Student: The target is a peptidyl-prolyl cis-trans isomerase from a flowering plant: MPSSSSRSGAGGDKVKASHILIKHQESRRKFSWKDPEGRVISNTTKEAAVSQLKSIREDIVSGKAKFQDIAATHSHCSSAKRGGDLGSFGKGQMQKPFEEATFALKVGEISDIVETESGVHIILRTA

The starting design is a 64-residue minibinder: QSDAIIRENVRRLRSFGIKDSEIAPLFEEDSEKAGRLYRRVKSLRSPRAMEALHRFMAVLDAAQ

Computed backbone of the complex, before any changes:
């Protein structure tokens, strides 16, 4: 039986990440610093939010735009003020799909579209 | 964890005179009343108060 079957990094590991969140009409909280009354969010389908975020992701991956600049202007999360930076977090802190996606990334890698109850995200792992 | 971070951010909002009844809509997912909180905090013209609200919202949107 492996003496370290619990994997030393599982409970003690932390990651650092930034994200871009696009909310939509199925989001848990249909309001944001850039849409405080949720008028745009409440009229945005999930499919439209995904499509917007795919376009954003392509612009970033191709070098046409910087992750932090797009986060500051387009992200519905208030971390937009810090270029999307959420700082460091361990397991058990973030919504499960977000956590799983972030921990699967290599440092410097940007995720595919991740859906959570908050909306749709792309995630940049920075540490 | 998430609860501890949420409690800390609630305490910060309270320190600016924001009442629990004004914060509750963020947990109850009431967009209209939550929009009032954004306007309320903006009216304080305090960068620290606005930062506290932003930190709180980032936690709510990212955490459980």
């Amino acid at each position: 039986m492996p003496s370290s079957s619990s994997r030393s990094g599982a409970g003690g590991d932390k990651v650092k990440a930034s994200h871009i969140l696009i909310k939509h009409q199925e989001s848990r909280r249909k309001f944001s610093w850039k849409d405080p009354e949720g008028r745009v969010i409440s009229n945005t389908t999930k499919e439209a939010a995904v499509s917007q975020l795919k376009s954003i992701r392509e612009d970033i991956v191709s070098g046409k735009a910087k992750f932090q600049d797009i986060a500051a202007t387009h992200s519905h999360c208030s971390s937009a003020k810090r270029g999307g930076d959420l700082g460091s977090f361990g397991k058990g802190q973030m919504q499960k799909p977000f956590e799983e996606a972030t921990f699967a990334l290599k440092v410097g890698e940007i995720s595919d579209i991740v859906e959570t109850e908050s909306g749709v995200h792309i995630i940049l792992r920075t540490a | 964890q998430s609860d501890a971070i949420i409690r800390e951010n609630v305490r910060r909002l309270r320190s600016f005179g924001i009442k629990d009844s004004e914060i509750a809509p963020l947990f109850e997912e009431d967009s209209e009343k939550a929009g009032r909180l954004y306007r309320r905090v903006k009216s304080l013209r305090s960068p620290r108060a606005m930062e506290a609200l932003h930190r709180f919202m980032a936690v709510l949107d990212a955490a459980q």

Where does it sit?

Tutor: Binder helices 2 and 3 meet a target loop running from Arg28 to Glu37. Helix 4 reaches that loop too, along with target Lys23, Ser78, Leu86, Met94 and Gln95. Every structure and binding verdict here comes from prediction rather than measurement.

Student: The first round makes Leu60→Asp and Ala63→Thr. Leu60, in helix 4, rests against target Arg29 and hydrogen-bonds to it through the backbone; Ala63 grazes target Gln93 to Gln95. Is predicted binding better or worse?

Tutor: Far worse, in the prediction. No reliable bound arrangement emerges, and the substitutions' effects can't be separated.

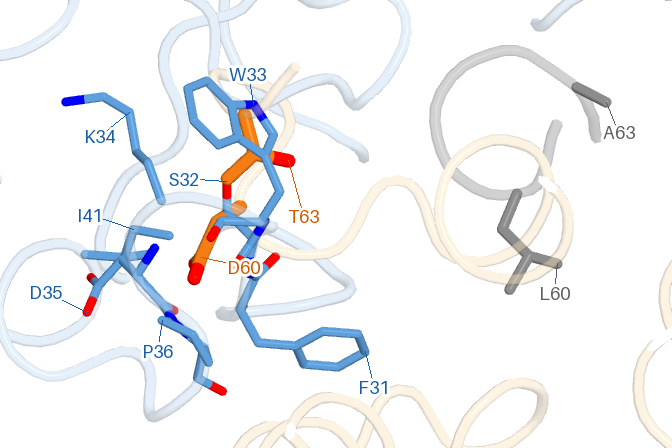
Leu60→Asp and Ala63→Thr overlaid on the earlier pose, with old side chains gray, new ones orange and target residues, including Phe31 and Trp33, blue. These views use one predicted model apiece and draw its polar contacts as dashes; the description keeps to bonds found in a majority of the models.

Student: Are Tyr38→Ser, Arg39→Phe and His54→Arg likely to hurt? On the target, Tyr38 touches Ser32, Trp33 and Pro36, Arg39 pairs with Glu37, and His54 meets Ser78 and Lys81.

Tutor: Yes, predicted binding falls sharply, with no convincing placement. Losing ring packing and a salt bridge together may be responsible.

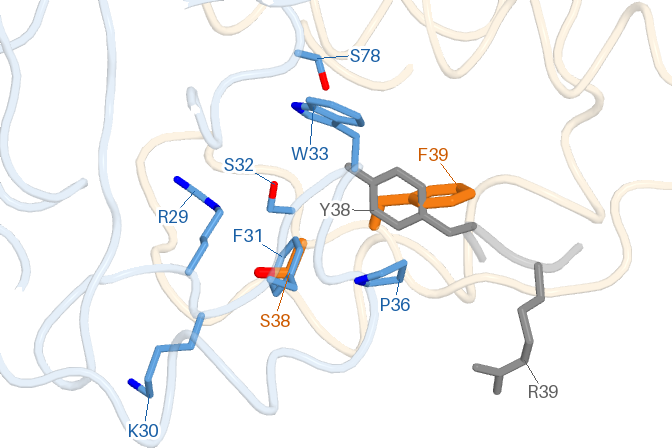
Tyr38→Ser and Arg39→Phe overlaid on the earlier pose, near target Ser32, Trp33 and Pro36.

Student: Would Leu60→Lys with Asp61→Ser help or hurt? Leu60 lies against target Arg29; Asp61 salt-bridges target Lys23 and contacts Leu21, Gln95 and Ser118.

Tutor: It should hurt badly, and the pose is uncertain. Adding positive charge and removing negative charge probably suits this basic patch poorly.

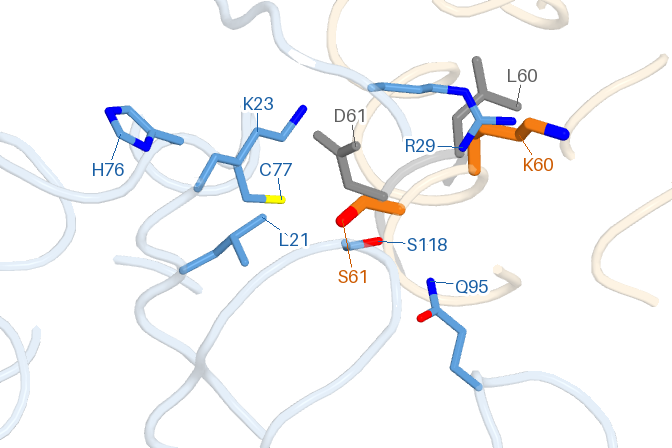
Leu60→Lys and Asp61→Ser overlaid on the earlier pose, near target Lys23 and Arg29.

Student: Tell me how Leu26→His, Arg39→Ile and Leu60→Gly compare. Both leucines contact target Arg29, Leu26 also meets target Phe31, and Arg39 pairs with target Glu37.

Tutor: Predicted binding is much worse, without a dependable pose. Isoleucine cannot form a salt bridge, and glycine may loosen helix 4.

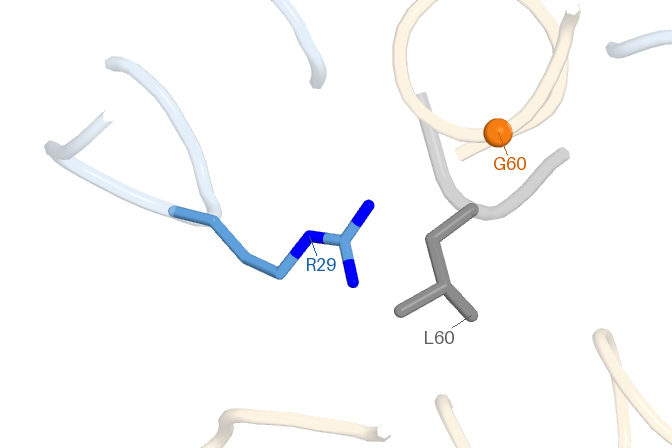
Leu60→Gly beside target Arg29.

Student: Is Leu26→Arg with Ala63→Leu likely to hurt? Leu26 contacts target Arg29 and Phe31, while Ala63 only skims the stretch around target Met94.

Tutor: Yes, a large loss is expected. The binder has no clear placement; repulsion from the target's basic loop is one possible cause.

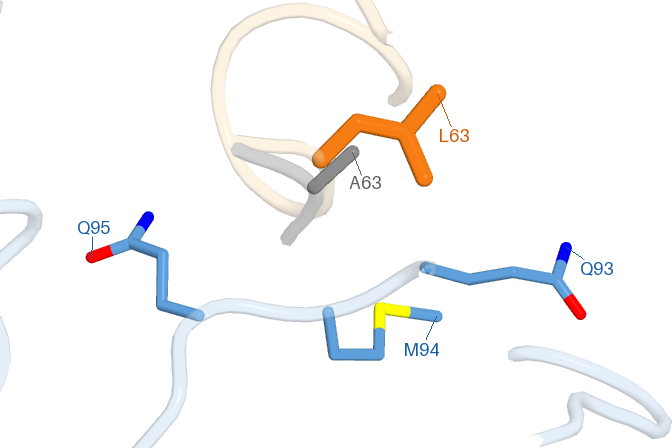
Ala63→Leu beside target Gln93, Met94 and Gln95.

Student: Would Gly35→Asn, Glu51→His and Leu60→His help or hurt? Gly35 brushes target Pro36, Glu51 has no lasting partner, and Leu60 meets target Arg29.

Tutor: Hurt severely, by prediction, leaving no trustworthy pose. Replacing Leu60 is again a suspect, though it isn't isolated.

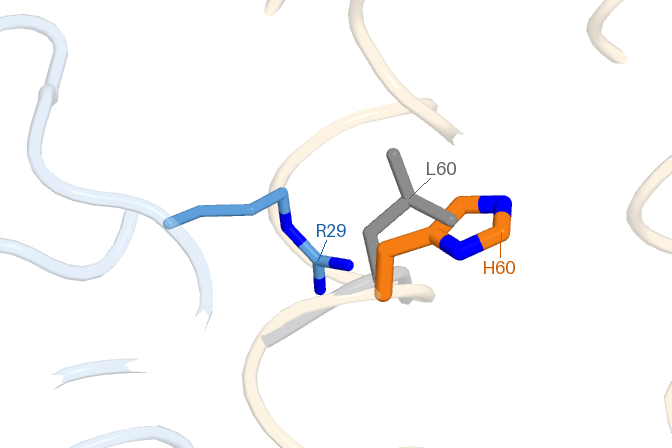
Leu60→His beside target Arg29.

Student: Is modelled binding better or worse with Gln1→Met and Ser31→Asp? Gln1 grazes target Gly92; Ser31 touches target Phe31 and hydrogen-bonds to the backbone of target Lys30.

Tutor: Predicted binding is better, so this becomes the parent sequence. Met1 lies against target Leu86 and Met94, while Asp31 keeps the hydrogen bond and leans on Lys30. Either hydrophobic packing or favorable charge could contribute.

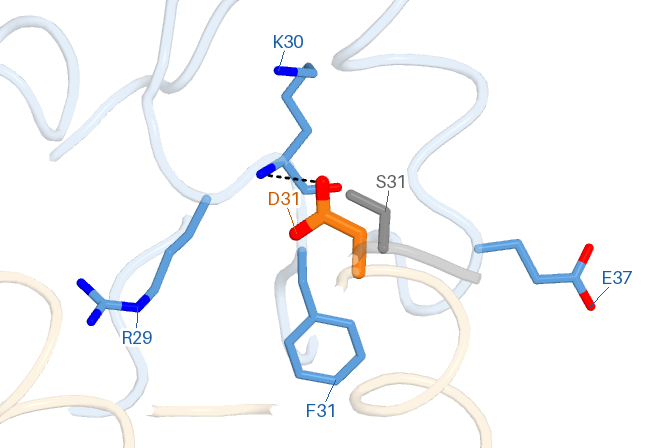
Ser31→Asp near target Arg29, Lys30 and Phe31.

Student: Is Glu29→Lys likely to hurt? This binder loop residue lies against target Arg28 and Arg29.

Tutor: Yes, the computed drop is large. Lys29 keeps only the Arg28 contact, and binder Met1 loses its packing. The target's arginines probably repel the added positive charge.

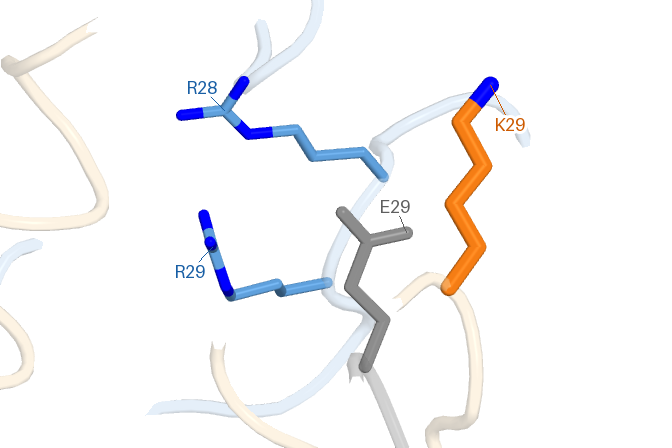
Glu29→Lys beside target Arg28 and Arg29.

Student: Would Ala34→Tyr help or hurt? Ala34, in helix 3, sits against target Phe31.

Tutor: It is predicted to hurt. Tyrosine still touches Phe31, but binder Leu26 loses its hydrogen bond to target Arg29, and Met1 its packing. The bulky ring may shift the binder.

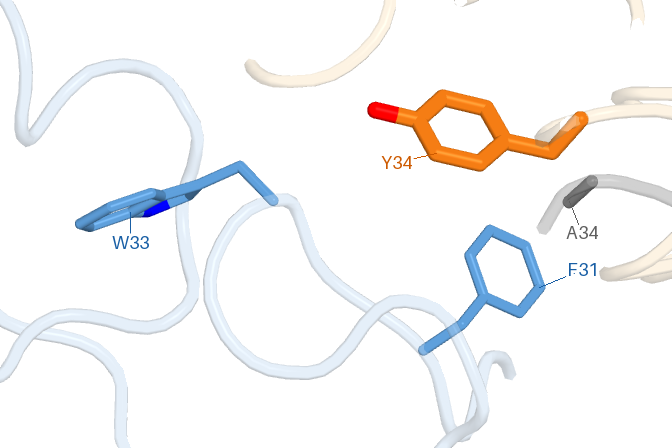
Ala34→Tyr beside target Phe31 and Trp33.

Student: Tell me whether Ala62→Val leaves predicted binding better or worse than the parent sequence's. Ala62, in helix 4, touches target Leu86 and Met94 and shares a backbone hydrogen bond with Gln95.

Tutor: Far better, as modelled, and it is carried forward. Valine keeps those contacts and reaches target Phe98, although binder Met1 loses its packing. The branched side chain probably fills this hydrophobic pocket more fully.

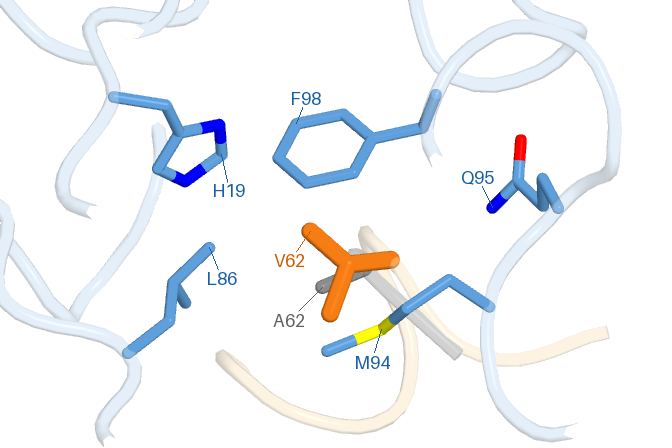
Ala62→Val among target Leu86, Met94, Gln95 and Phe98.

Student: Are Phe27→Pro and His54→Phe likely to hurt? Phe27 brushes target Arg29, and His54 rests on target Ser78 and Lys81.

Tutor: Yes, they should hurt greatly. Phe54 adds target Trp33, but binder Leu26 loses target Phe31, and binder Glu29 loses target Arg28. Proline may distort helix 2, though either substitution could be responsible.

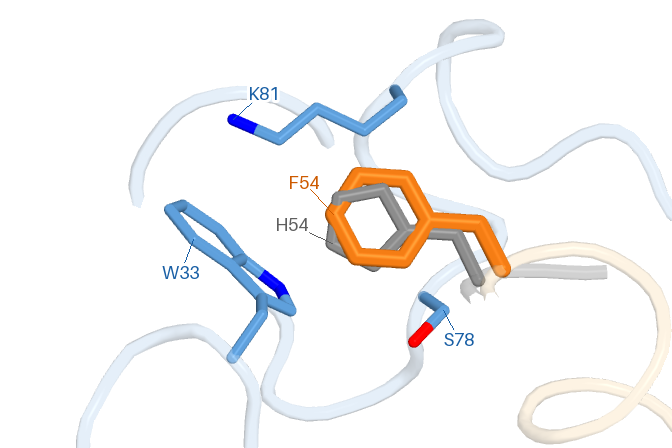
His54→Phe near target Trp33, Ser78 and Lys81.

Student: Would Ala34→Asn, Arg55→Asp and Leu60→Tyr help or hurt? The old residues touch target Phe31, Arg82 and Arg29, respectively.

Tutor: Hurt, by a wide predicted margin. Asp55 gains salt bridges to target Lys81 and Arg82, but Asn34 scarcely reaches Phe31, and Tyr60 loses the hydrogen bond to Arg29. Poorer fit along the loop may outweigh the charge pairing.

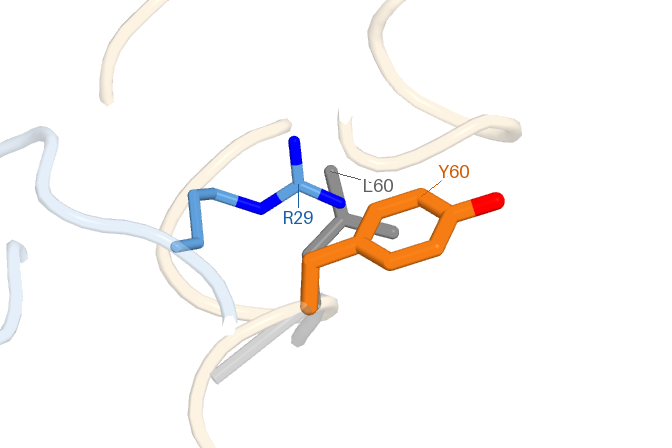
Leu60→Tyr beside target Arg29.

Student: Is computed binding better or worse with Glu8→Arg, Glu29→Gly and Asp31→Ser? Glu8 has no steady partner, Glu29 salt-bridges target Arg28 and Arg29, and Asp31 contacts target Arg29 and Lys30.

Tutor: Better, by prediction, making this the parent sequence. The salt bridges go, Arg8 finds no steady partner, and Ser31 keeps the hydrogen bond to Lys30. Binder Ser2 and Phe27 gain hydrogen bonds to target Gln93 and Arg29, respectively. Glycine might let the binder's loop settle differently, but no single substitution earns the credit.

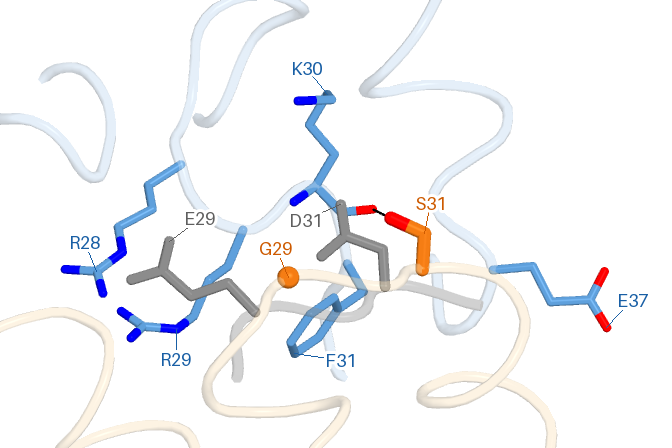
Asp31→Ser and Glu29→Gly near target Arg28, Arg29, Lys30 and Phe31.

Student: Is Arg39→Tyr with Leu60→His likely to hurt? Arg39 pairs with target Glu37, and Leu60 meets target Arg29.

Tutor: Yes, modelled binding is much weaker. Tyr39 trades the salt bridge for contact with target Pro36, while His60 hydrogen-bonds to target Arg28 and Arg29. These apparently don't replace the charge pair and leucine's fit.

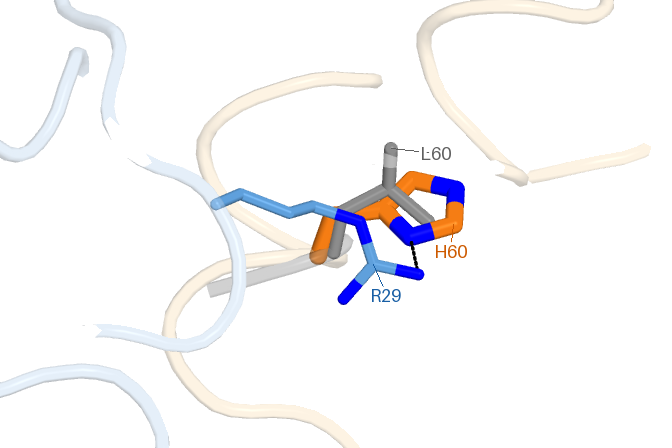
Leu60→His next to target Arg29.

Student: Would Leu60→Tyr alone help or hurt at that contact with target Arg29?

Tutor: It should hurt heavily, and no credible pose remains. This round isolates position 60, suggesting that leucine's size and aliphatic shape suit the space beside the arginine.

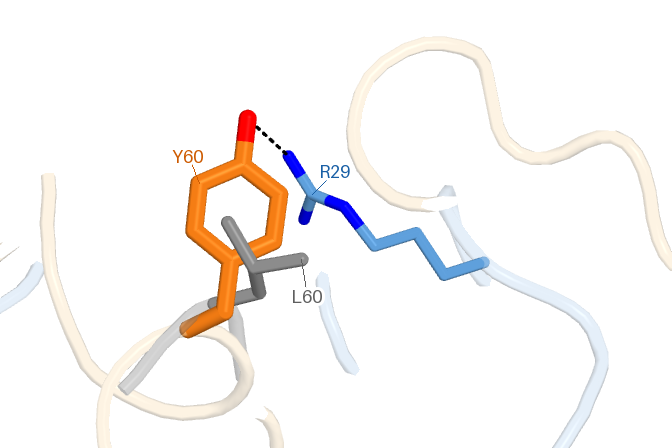
Leu60→Tyr next to target Arg29.

Student: Tell me how Tyr38→Ile with Met57→Arg compares. Tyr38 lies against target Trp33 and Pro36, and Met57 against target Ser32.

Tutor: Expected binding is far worse. Ile38 makes no lasting contact, and Arg57 only grazes target Ser78. Lost packing along the target loop is the likely cause.

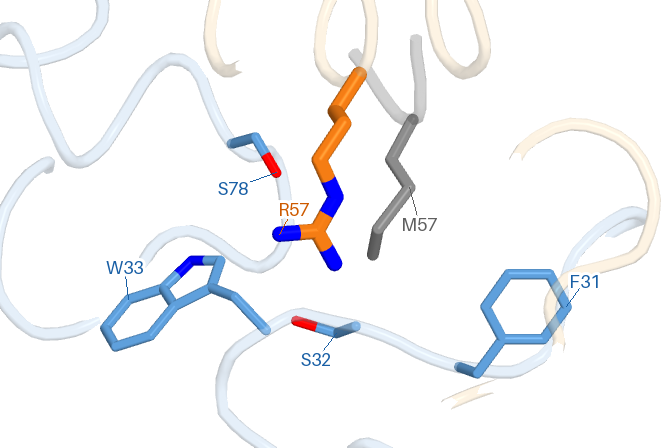
Met57→Arg near target Phe31, Ser32, Trp33 and Ser78.

Student: Are Gly35→Phe, Ala58→Asn and Gln64→Lys likely to hurt? Gly35 shares a backbone hydrogen bond with target Pro36, Ala58 skims target Cys77 to Ser79, and Gln64 contacts target Gln93 and Met94.

Tutor: Yes, the predicted loss is large. Lys64 keeps its contacts, Asn58 meets target Cys77 and Arg82, and Phe35 presses on target Pro36 and Glu37. Binder Tyr38 loses target Trp33 and Arg39 its salt bridge, perhaps through crowding by the new ring.

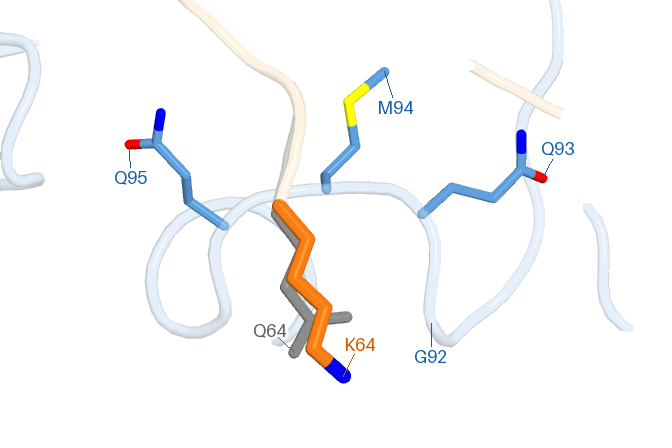
Gln64→Lys near target Gln93 and Met94.

Student: Which design is best overall?

Tutor: The parent sequence from round 13: MSDAIIRRNVRRLRSFGIKDSEIAPLFEGDSEKAGRLYRRVKSLRSPRAMEALHRFMAVLDVAQ

It carries Gln1→Met, Glu8→Arg, Glu29→Gly and Ala62→Val, with Ser31 restored. Its modelled interface is confident, and its predicted binding is far better than the starting design's.

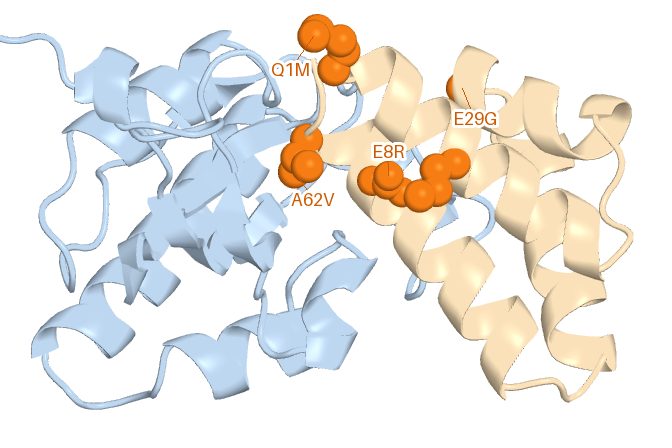
The final complex, with the target pale blue, the binder pale orange and side chains that differ from the start as orange spheres.

Student: What does this target want from a binder?

Tutor: The predictions favor valine at binder position 62, in the pocket of target Leu86, Met94 and Phe98, and leucine at 60, against target Arg29. They prefer small alanine at 34, against target Phe31. Each has support from a lone substitution.

Less directly, combined substitutions argue for keeping the binder's hydrophobic Leu26 and Met57 and aromatic Tyr38 along the target loop, Arg39 paired with target Glu37, and Asp61 paired with target Lys23.

The predictions disfavor positive charge at binder position 29, though an acid isn't required there, and possibly proline in helix 2 or bulk at 35. New contacts tend not to pay when the existing fit against the target loop is lost.